Designing an antibody against a BON domain-containing protein

The target is a BON domain-containing protein from Hyphomonas, or possibly one domain of it. Its sequence is: MSVWFPFGFEQSRAAHDAAKRLRQAFPSLKIDLHDGRIEISGIAPEEEAAILREAADTMIACRKGLAEAA

The binder is an antibody Fv with a heavy chain (HC) and a light chain (LC), each numbered sequentially. It starts as: VH: QVQLVQSGAEVKKPGASVKVSCKASGYTFTDAIMNWMRQAPGQGLEWMGWILPLIDEATYADKFQGRVTFTLDTSISTAYMELSRLRSDDTAVYYCARMLFSRPGLDYWGQGTLVTVSS VL: DVVMTQSPLSLPVTLGQPASISCRSSQSLLLSDGKNALHWYLQKPGQSPQLLIYLASNRASGVPDRFSGSGSGTDFTLKISRVEAEDVGVYYCMQNAFYPATFGQGTKLEIK

Backbone model:
């Protein structure tokens, strides 16, 4: 299954960083970065909630890291 | 059952602000995305933006940037839309609607909130 | 912004007959995974819109199988195999491949 994790235009750099981290953490998943969303494919149905939570935490961490660096 | 219940109709004067609430039930509030749309009388649907409760992030259509704010109260599973500096052409029915991460259609809609802006 | 163009804008149909609604986008809605970010809604008189079809061809939960969606890229079609009285209302297509998300102008289905 696939999930679409959306982000605002101003979060594009955080989303790029998050997609990179998610690819490293989950090498069996397909992670595509689109304009305004991260698409995560190959998820087992029972893993959906955990993958969404990890994507959310990764986005928060990447957003916070960029804000602090600025 | 999934349900989105919106606050009641509002009558406002030009220049005022309005805040519409959307209370969600029947699902985990942070498992989905909340979208906001409006529909002027006799007209089609217009997307205003979305808010992602999981990370408290909002995105606004450029047309509304600077006038609209989406907020949340996750303790009561409620989303809010506030539109400021109202004009007569902001008269519309305002809707919240849910979007799942795995099914990006708007699968459940609130009942709508009529906002009338008149002098 | 992506322009969504529906045709026809008015669709009078005899009960029990098929109906077809076209939706065209100014840009391809085809994503890298082969899915199309195109969705169909019905707004019955006096009601909120309800989801019929998501990702071009998937029926939403509880939607009768007389409704079907097809198409890819820029050309999409909603079909109703046998129109019933409860199908009266305005049909909208919507894209969210690109932000802002945009809707077609609507197709009003009426029983003649």
């Amino acid at each position: 299954m696939s999930v679409w994790f959306p982000f605002g235009f101003e979060q594009s750099r955080a989303a790029h960083d998050a997609a990179k981290r998610l690819r490293q953490a989950f090498p069996s998943l397909k992670i595509d970065l689109h304009d305004g969303r991260i698409e995560i494919s190959g998820i087992a149905p029972e893993e959906e909630a955990a993958i969404l939570r990890e994507a959310a935490d990764t986005m928060i961490a990447c957003r916070k890291g960029l804000a602090e660096a600025a | 059952q999934v349900q989105l219940v919106q606050s009641g109709a509002e009558v406002k004067k030009p220049g005022a602000s309005v805040k519409v609430s959307c209370k969600a039930s029947g699902y985990t509030f942070t498992d989905a995305i909340m979208n906001w749309m409006r529909q002027a009388p006799g007209q089609g649907l217009e997307w205003m933006g979305w808010i992602l409760p999981l990370i408290d992030e909002a995105t606004y259509a450029d047309k509304f940037q600077g006038r609209v704010t989406f907020t949340l109260d996750t303790s009561i599973s409620t989303a809010y839309m506030e539109l400021s500096r109202l004009r007569s052409d902001d008269t519309a029915v305002y809707y919240c609607a849910r979007m799942l991460f795995s099914r990006p259609g708007l699968d459940y809609w609130g009942q709508g909130t009529l906002v009338t802006v008149s002098s | 912004d992506v322009v969504m163009t529906q045709s026809p804008l008015s669709l009078p149909v005899t009960l029990g007959q098929p109906a077809s609604i076209s939706c065209r986008s100014s840009q391809s809605l085809l994503l890298s995974d082969g899915k199309n970010a195109l969705h169909w809604y019905l707004q019955k008189p006096g009601q909120s819109p309800q989801l019929l079809i998501y990702l071009a061809s998937n029926r939403a939960s509880g939607v009768p199988d007389r409704f079907s969606g097809s198409g890819s890229g820029t050309d999409f079609t909603l079909k109703i195999s046998r129109v019933e009285a409860e199908d009266v209302g305005v049909y909208y297509c919507m894209q969210n491949a690109f932000y802002p998300a945009t809707f077609g102008q609507g197709t009003k289905l009426e029983i003649k």

The site on the target includes the strand from Met1 to Pro6, the loop from Phe7 to Gln11, a largely polar stretch from Lys30 to Ser41, and a helix face from Glu48 to Arg63. Nothing here has been tested at the bench, so all structures and effects on binding are predictions. Each round edits the best design so far, called the working design.

Problem 1. What happens with LC D33H in CDR-L1 and LC N96Y in CDR-L3?

Solution. The pair is computed to be strongly unfavorable and is dropped. LC Asp33 lies against the like-charged target Glu39, while LC Asn96 grazes target Trp4 and Arg37. The variant cannot be placed reliably on the target, so its contacts offer no explanation.

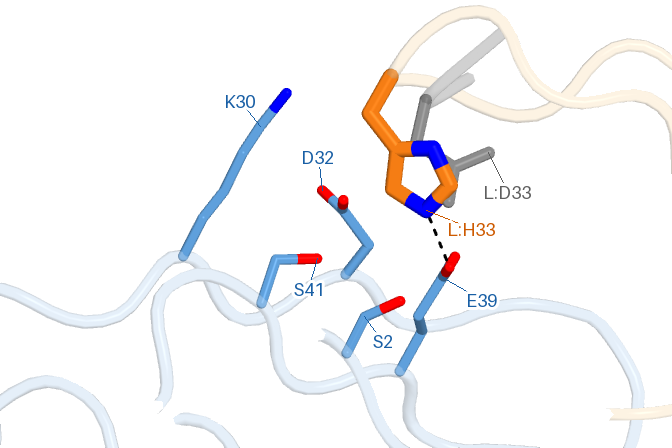
LC D33H is shown near target Lys30, Asp32 and Glu39, with the old side chain gray, the new one orange and target residues blue. Here and below, any dashes link polar atoms that lie close in one sampled model; the description keeps to bonds found in a majority of the models.

Problem 2. How does LC A97Q in CDR-L3 fare?

Solution. It is superior by the score and joins the working design. Alanine and glutamine both hydrogen-bond to target Arg37 through their backbone, so the benefit may be indirect. Nearby, LC Tyr99 gains a hydrogen bond to the backbone of target Phe7, although HC Thr59 loses its bond to target Gly8.

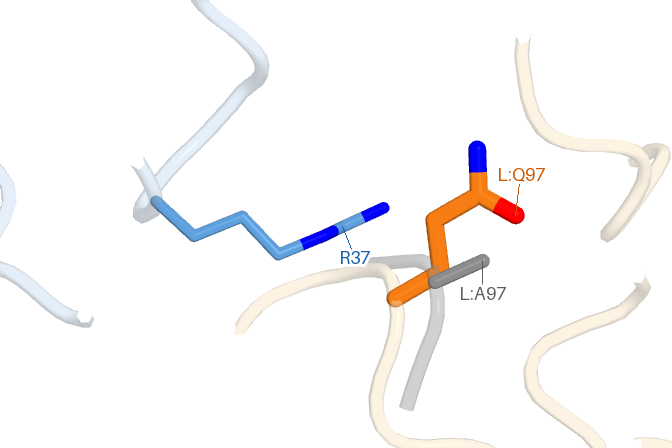
LC A97Q is shown with target Arg37.

Problem 3. What does an aromatic ring do in CDR-H2, through HC L52F?

Solution. The edit is computed to be about neutral, and leucine stays. Leucine rests on target Phe5, and phenylalanine also reaches Pro6. Meanwhile HC Phe101 loses contact with target Phe5, so gains and losses may cancel.

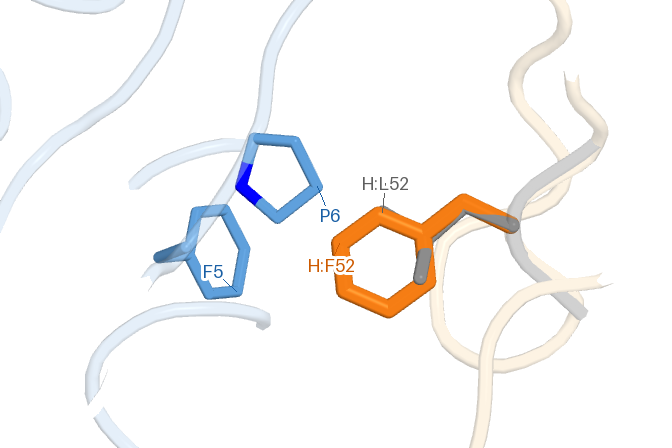
HC L52F appears beside target Phe5 and Pro6.

Problem 4. What follows from HC P104R in CDR-H3 with LC Q97G in CDR-L3?

Solution. By the score this is roughly a tie, and neither edit is kept. HC Arg104 lies against target Trp4 as proline does. LC Gly97 retains the hydrogen bond to target Arg37, since a backbone bond needs no side chain.

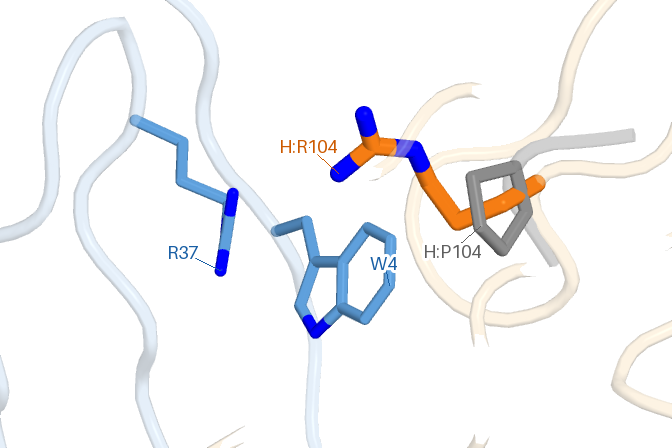
HC P104R is drawn with target Trp4 and Arg37.

Problem 5. How do the adjacent CDR-H3 edits HC F101P and S102L fare?

Solution. The variant is far inferior by the score and is discarded. HC Phe101 nestles among target Val3, Phe5, Pro6 and Leu52. Proline keeps only Leu52 of these, along with the backbone hydrogen bond to target Trp4. HC Leu102 presses on target Glu48, which serine only brushes, and the binder shifts. Lost hydrophobic packing and a nonpolar group beside a charge could both contribute.

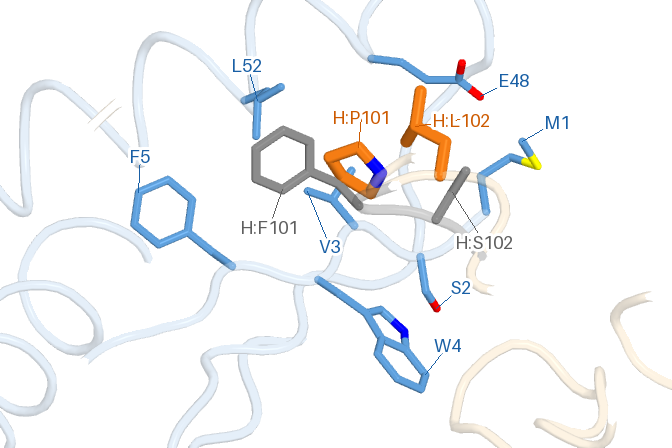
HC F101P and S102L are shown with target Met1 to Phe5, Glu48 and Leu52.

Problem 6. What is the effect of LC L55E in CDR-L2 with LC Y99F in CDR-L3?

Solution. Together they are computed to be unfavorable, so the working design stands. LC Leu55 covers part of target Trp4, which the charged glutamate scarcely reaches. Phenylalanine lacks the hydroxyl of LC Tyr99, and the hydrogen bonds to the backbones of target Phe7 and Gly36 disappear. This round cannot separate the two effects.

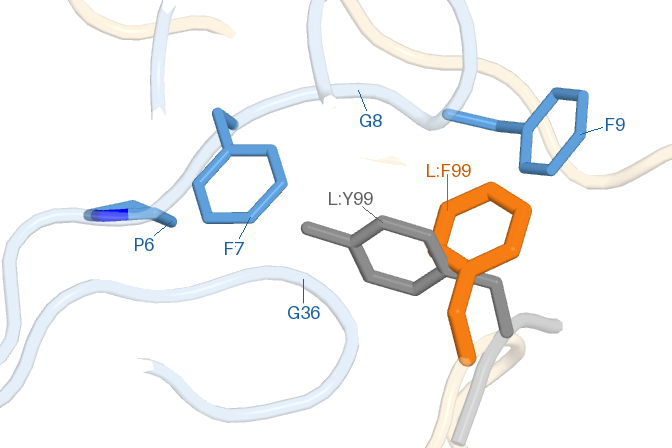
LC Y99F appears with target Pro6 to Phe9 and Gly36.

Problem 7. What about two tyrosines, HC E57Y in CDR-H2 and LC S32Y in CDR-L1?

Solution. Far inferior by the score, the pair is set aside. HC Tyr57 touches target Gly8, Gln11 and Arg63 and hydrogen-bonds to Glu10, but gives up glutamate's salt bridge to Arg63. LC Tyr32 trades serine's hydrogen bond to target His34 for packing against Lys30 and Asp32. The new contacts apparently do not repay the lost polar ones.

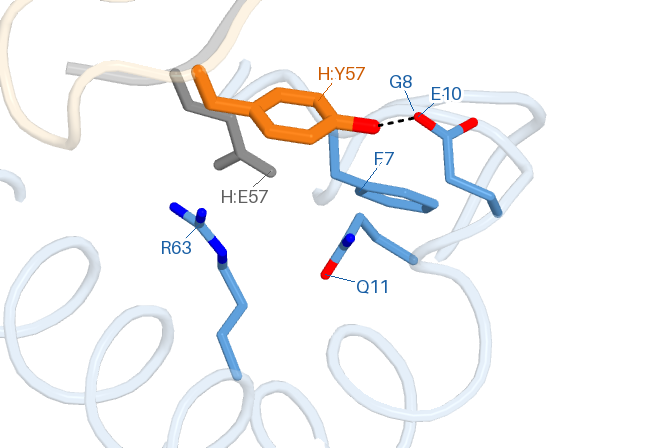
HC E57Y is shown among target Gly8, Glu10, Gln11 and Arg63.

Problem 8. How does HC I55P in CDR-H2 compare?

Solution. It is inferior by the score, and isoleucine remains. Both residues contact target Phe5, Ala56 and Ile60, so the contacts do not explain the result. Proline may fill the space less well or strain the loop.

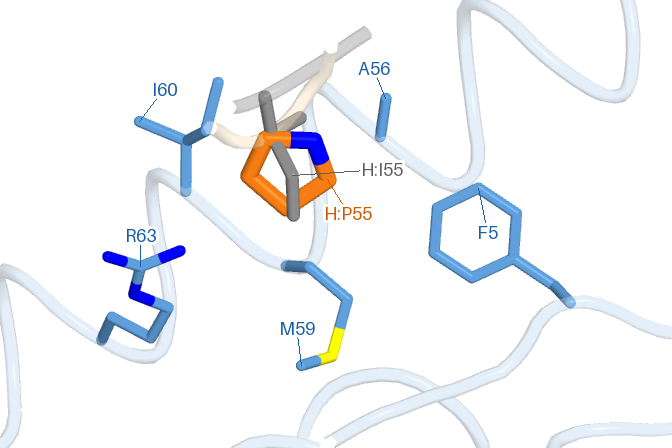
HC I55P is drawn with target Phe5, Ala56 and Ile60.

Problem 9. What comes of HC R103E in CDR-H3 with LC D33N in CDR-L1?

Solution. The combination is computed to be favorable, and both edits are carried forward. LC Asn33 hydrogen-bonds to target Glu39, where aspartate puts two negative charges together. HC residue 103 has no lasting target contact in either form. Relief of repulsion is plausible, but the HC charge reversal could also matter.

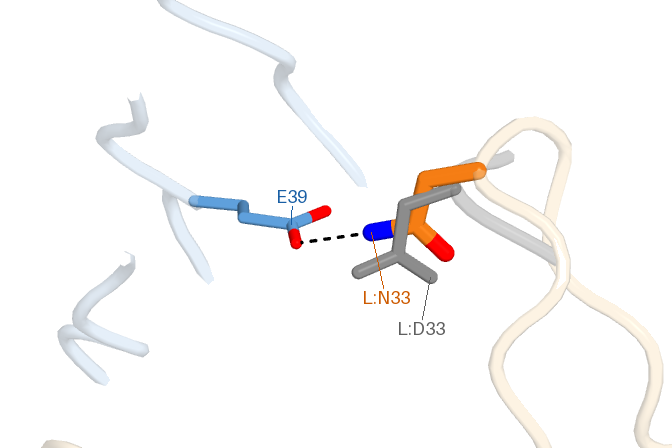
LC D33N appears beside target Glu39.

Problem 10. What does LC P100L do in CDR-L3?

Solution. Leucine is superior by the score and enters the working design. Neither residue holds a contact with the target, suggesting an effect on loop shape. Neighboring LC Tyr99 now packs against target Phe7 and hydrogen-bonds to Ser12, though it loses its bond to Gly36. LC Lys35 gains a bond to target Ser2.

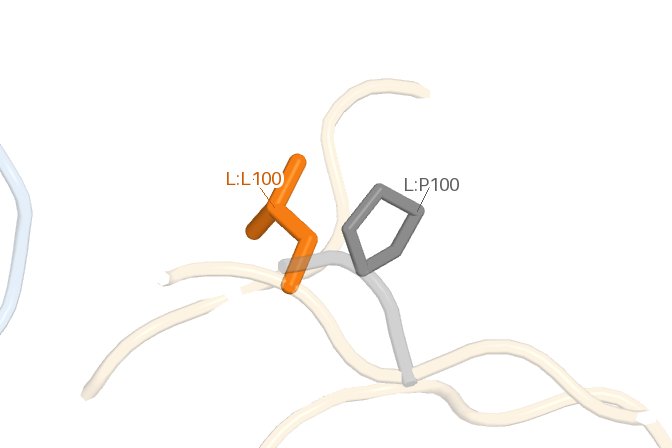
LC P100L is shown with no target residue near enough to draw.

Problem 11. How does HC L52D in CDR-H2 fare?

Solution. This edit is computed to be highly unfavorable and is rejected. Leucine sits against target Phe5, whereas the aspartate variant yields no trustworthy complex. Burying a carboxylate beside a nonpolar ring is probably costly, which fits the tolerance of phenylalanine in round 3.

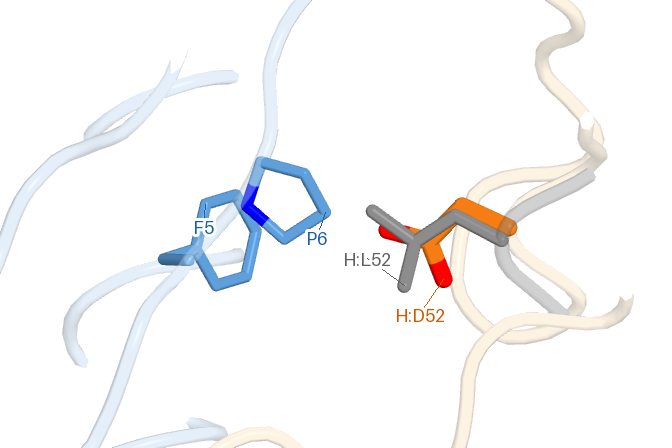
HC L52D is overlaid on the earlier design's pose, with target Phe5 and Pro6.

Problem 12. What happens when HC S102L is made alone in CDR-H3?

Solution. The result is far inferior by the score, so serine stays. Serine skims target Met1, Ser2, Val3 and Glu48. Leucine packs against Val3 and Glu48, while HC Phe101 loses Val3, which suggests crowding. This edit alone might account for round 5, leaving the cost of HC F101P unknown.

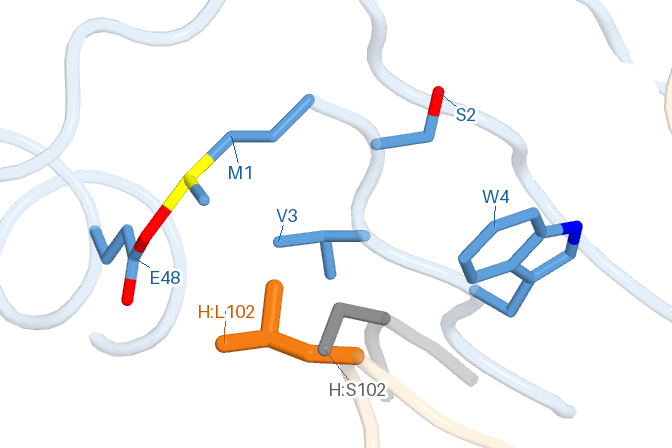
HC S102L is shown with target Met1 to Trp4 and Glu48.

Problem 13. What follows from HC T59V in CDR-H2 with LC Y99N in CDR-L3?

Solution. The variant is about level by the score and is not adopted. HC residue 59 remains peripheral, near target Gly8. LC Tyr99 spans target Phe7 to Phe9, Ser12, Asp35 and Gly36, while asparagine keeps only Gly36. The HC Glu57 salt bridge also goes. The contacts do not explain why these losses cost so little.

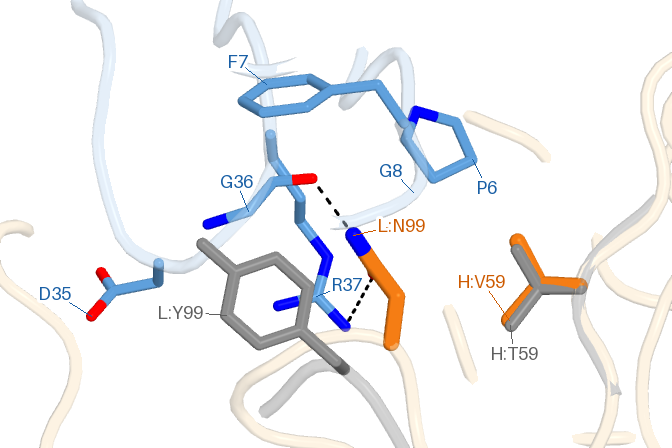
LC Y99N and HC T59V appear with target Phe7, Gly8, Asp35 and Gly36, the old binder overlaid on the new pose.

Problem 14. How do HC P104I in CDR-H3 and LC Y99P in CDR-L3 fare together?

Solution. They are computed to be favorable, and the working design takes both. HC Ile104 keeps the contact with target Trp4, and LC Pro99 covers just target Phe9 and Gly36. LC Leu31 moves onto target Arg37, while LC Asn33 loses its bond to target Glu39. A closer fit on Trp4 or a stiffer CDR-L3 could be responsible, but neither edit is tested alone.

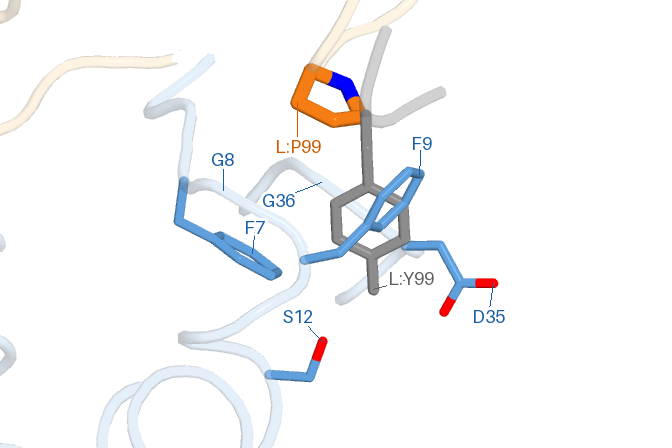
LC Y99P is drawn with target Phe7 to Phe9, Ser12, Asp35 and Gly36.

Problem 15. What is the effect of HC S102W in CDR-H3 with LC L31Y in CDR-L1?

Solution. By the score the pair is far inferior, and it is dropped. HC Ser102 lightly touches the target's first strand and Glu48, and LC Leu31 lies against target Trp4 and Arg37. No dependable arrangement emerges for the variant. Crowding at HC 102 would agree with round 12, though the tyrosine may contribute.

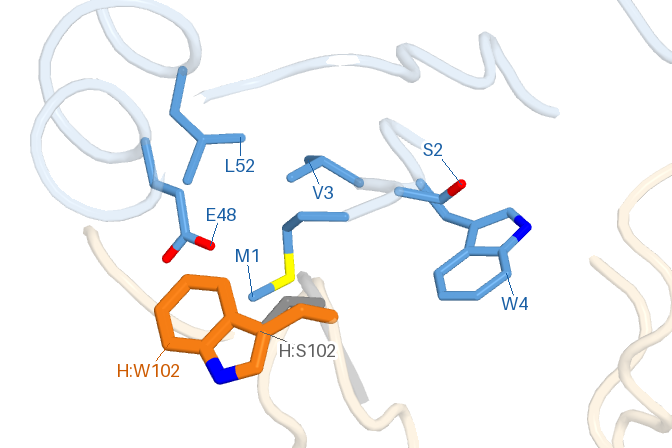
HC S102W appears with target Met1 to Trp4, Glu48 and Leu52.

Problem 16. What happens when LC N33D restores aspartate in CDR-L1?

Solution. The edit is computed to be roughly neutral, and asparagine is retained. Both residues now hydrogen-bond to target Ser2 and lie against Trp4. Charge may matter less now that this position no longer engages target Glu39, or HC R103E may explain part of round 9.

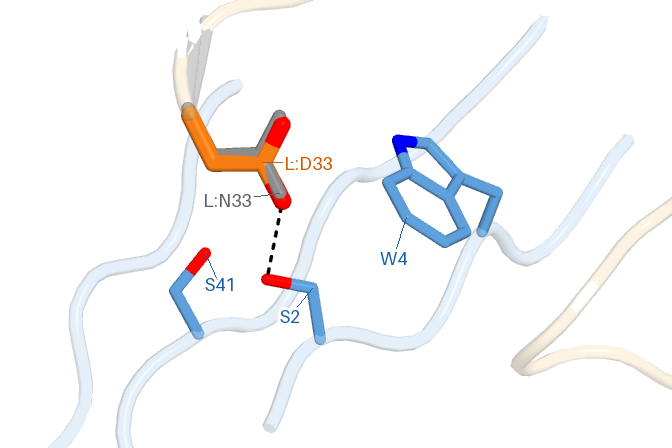
LC N33D is shown with target Ser2, Trp4 and Ser41.

The best design overall comes from round 14 and carries HC R103E and P104I with LC D33N, A97Q, Y99P and P100L. It is far superior to the start by the score, and its interface is predicted with confidence. Its sequence is: VH: QVQLVQSGAEVKKPGASVKVSCKASGYTFTDAIMNWMRQAPGQGLEWMGWILPLIDEATYADKFQGRVTFTLDTSISTAYMELSRLRSDDTAVYYCARMLFSEIGLDYWGQGTLVTVSS VL: DVVMTQSPLSLPVTLGQPASISCRSSQSLLLSNGKNALHWYLQKPGQSPQLLIYLASNRASGVPDRFSGSGSGTDFTLKISRVEAEDVGVYYCMQNQFPLATFGQGTKLEIK

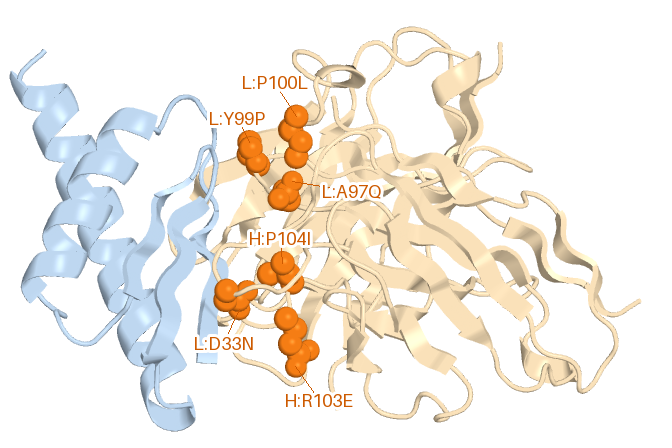
The final complex is shown with the target pale blue, the binder pale orange and side chains that differ from the start as orange spheres.

The predictions favor a hydrophobic grip on the target's first strand and helix. HC Ile33, Trp50, Leu52 and Phe101 surround target Phe5 to Phe7, with leucine or phenylalanine serving at HC 52. HC Leu54 and Ile55 meet the helix, while HC Ile104, LC Leu31 and LC Leu55 enclose target Trp4.

At the rim, the favored design pairs HC Glu57 with target Arg63, LC Ser32 with target His34, and the backbone of LC Gln97 with target Arg37. Leucine is preferred to proline at LC 100 despite making no steady contact. The predictions also favor keeping HC 102 small and avoiding aspartate at HC 52 and proline at HC 55. Paired edits argue more tentatively against glutamate at LC 55 and tyrosine at HC 57 or LC 31, 32 and 96.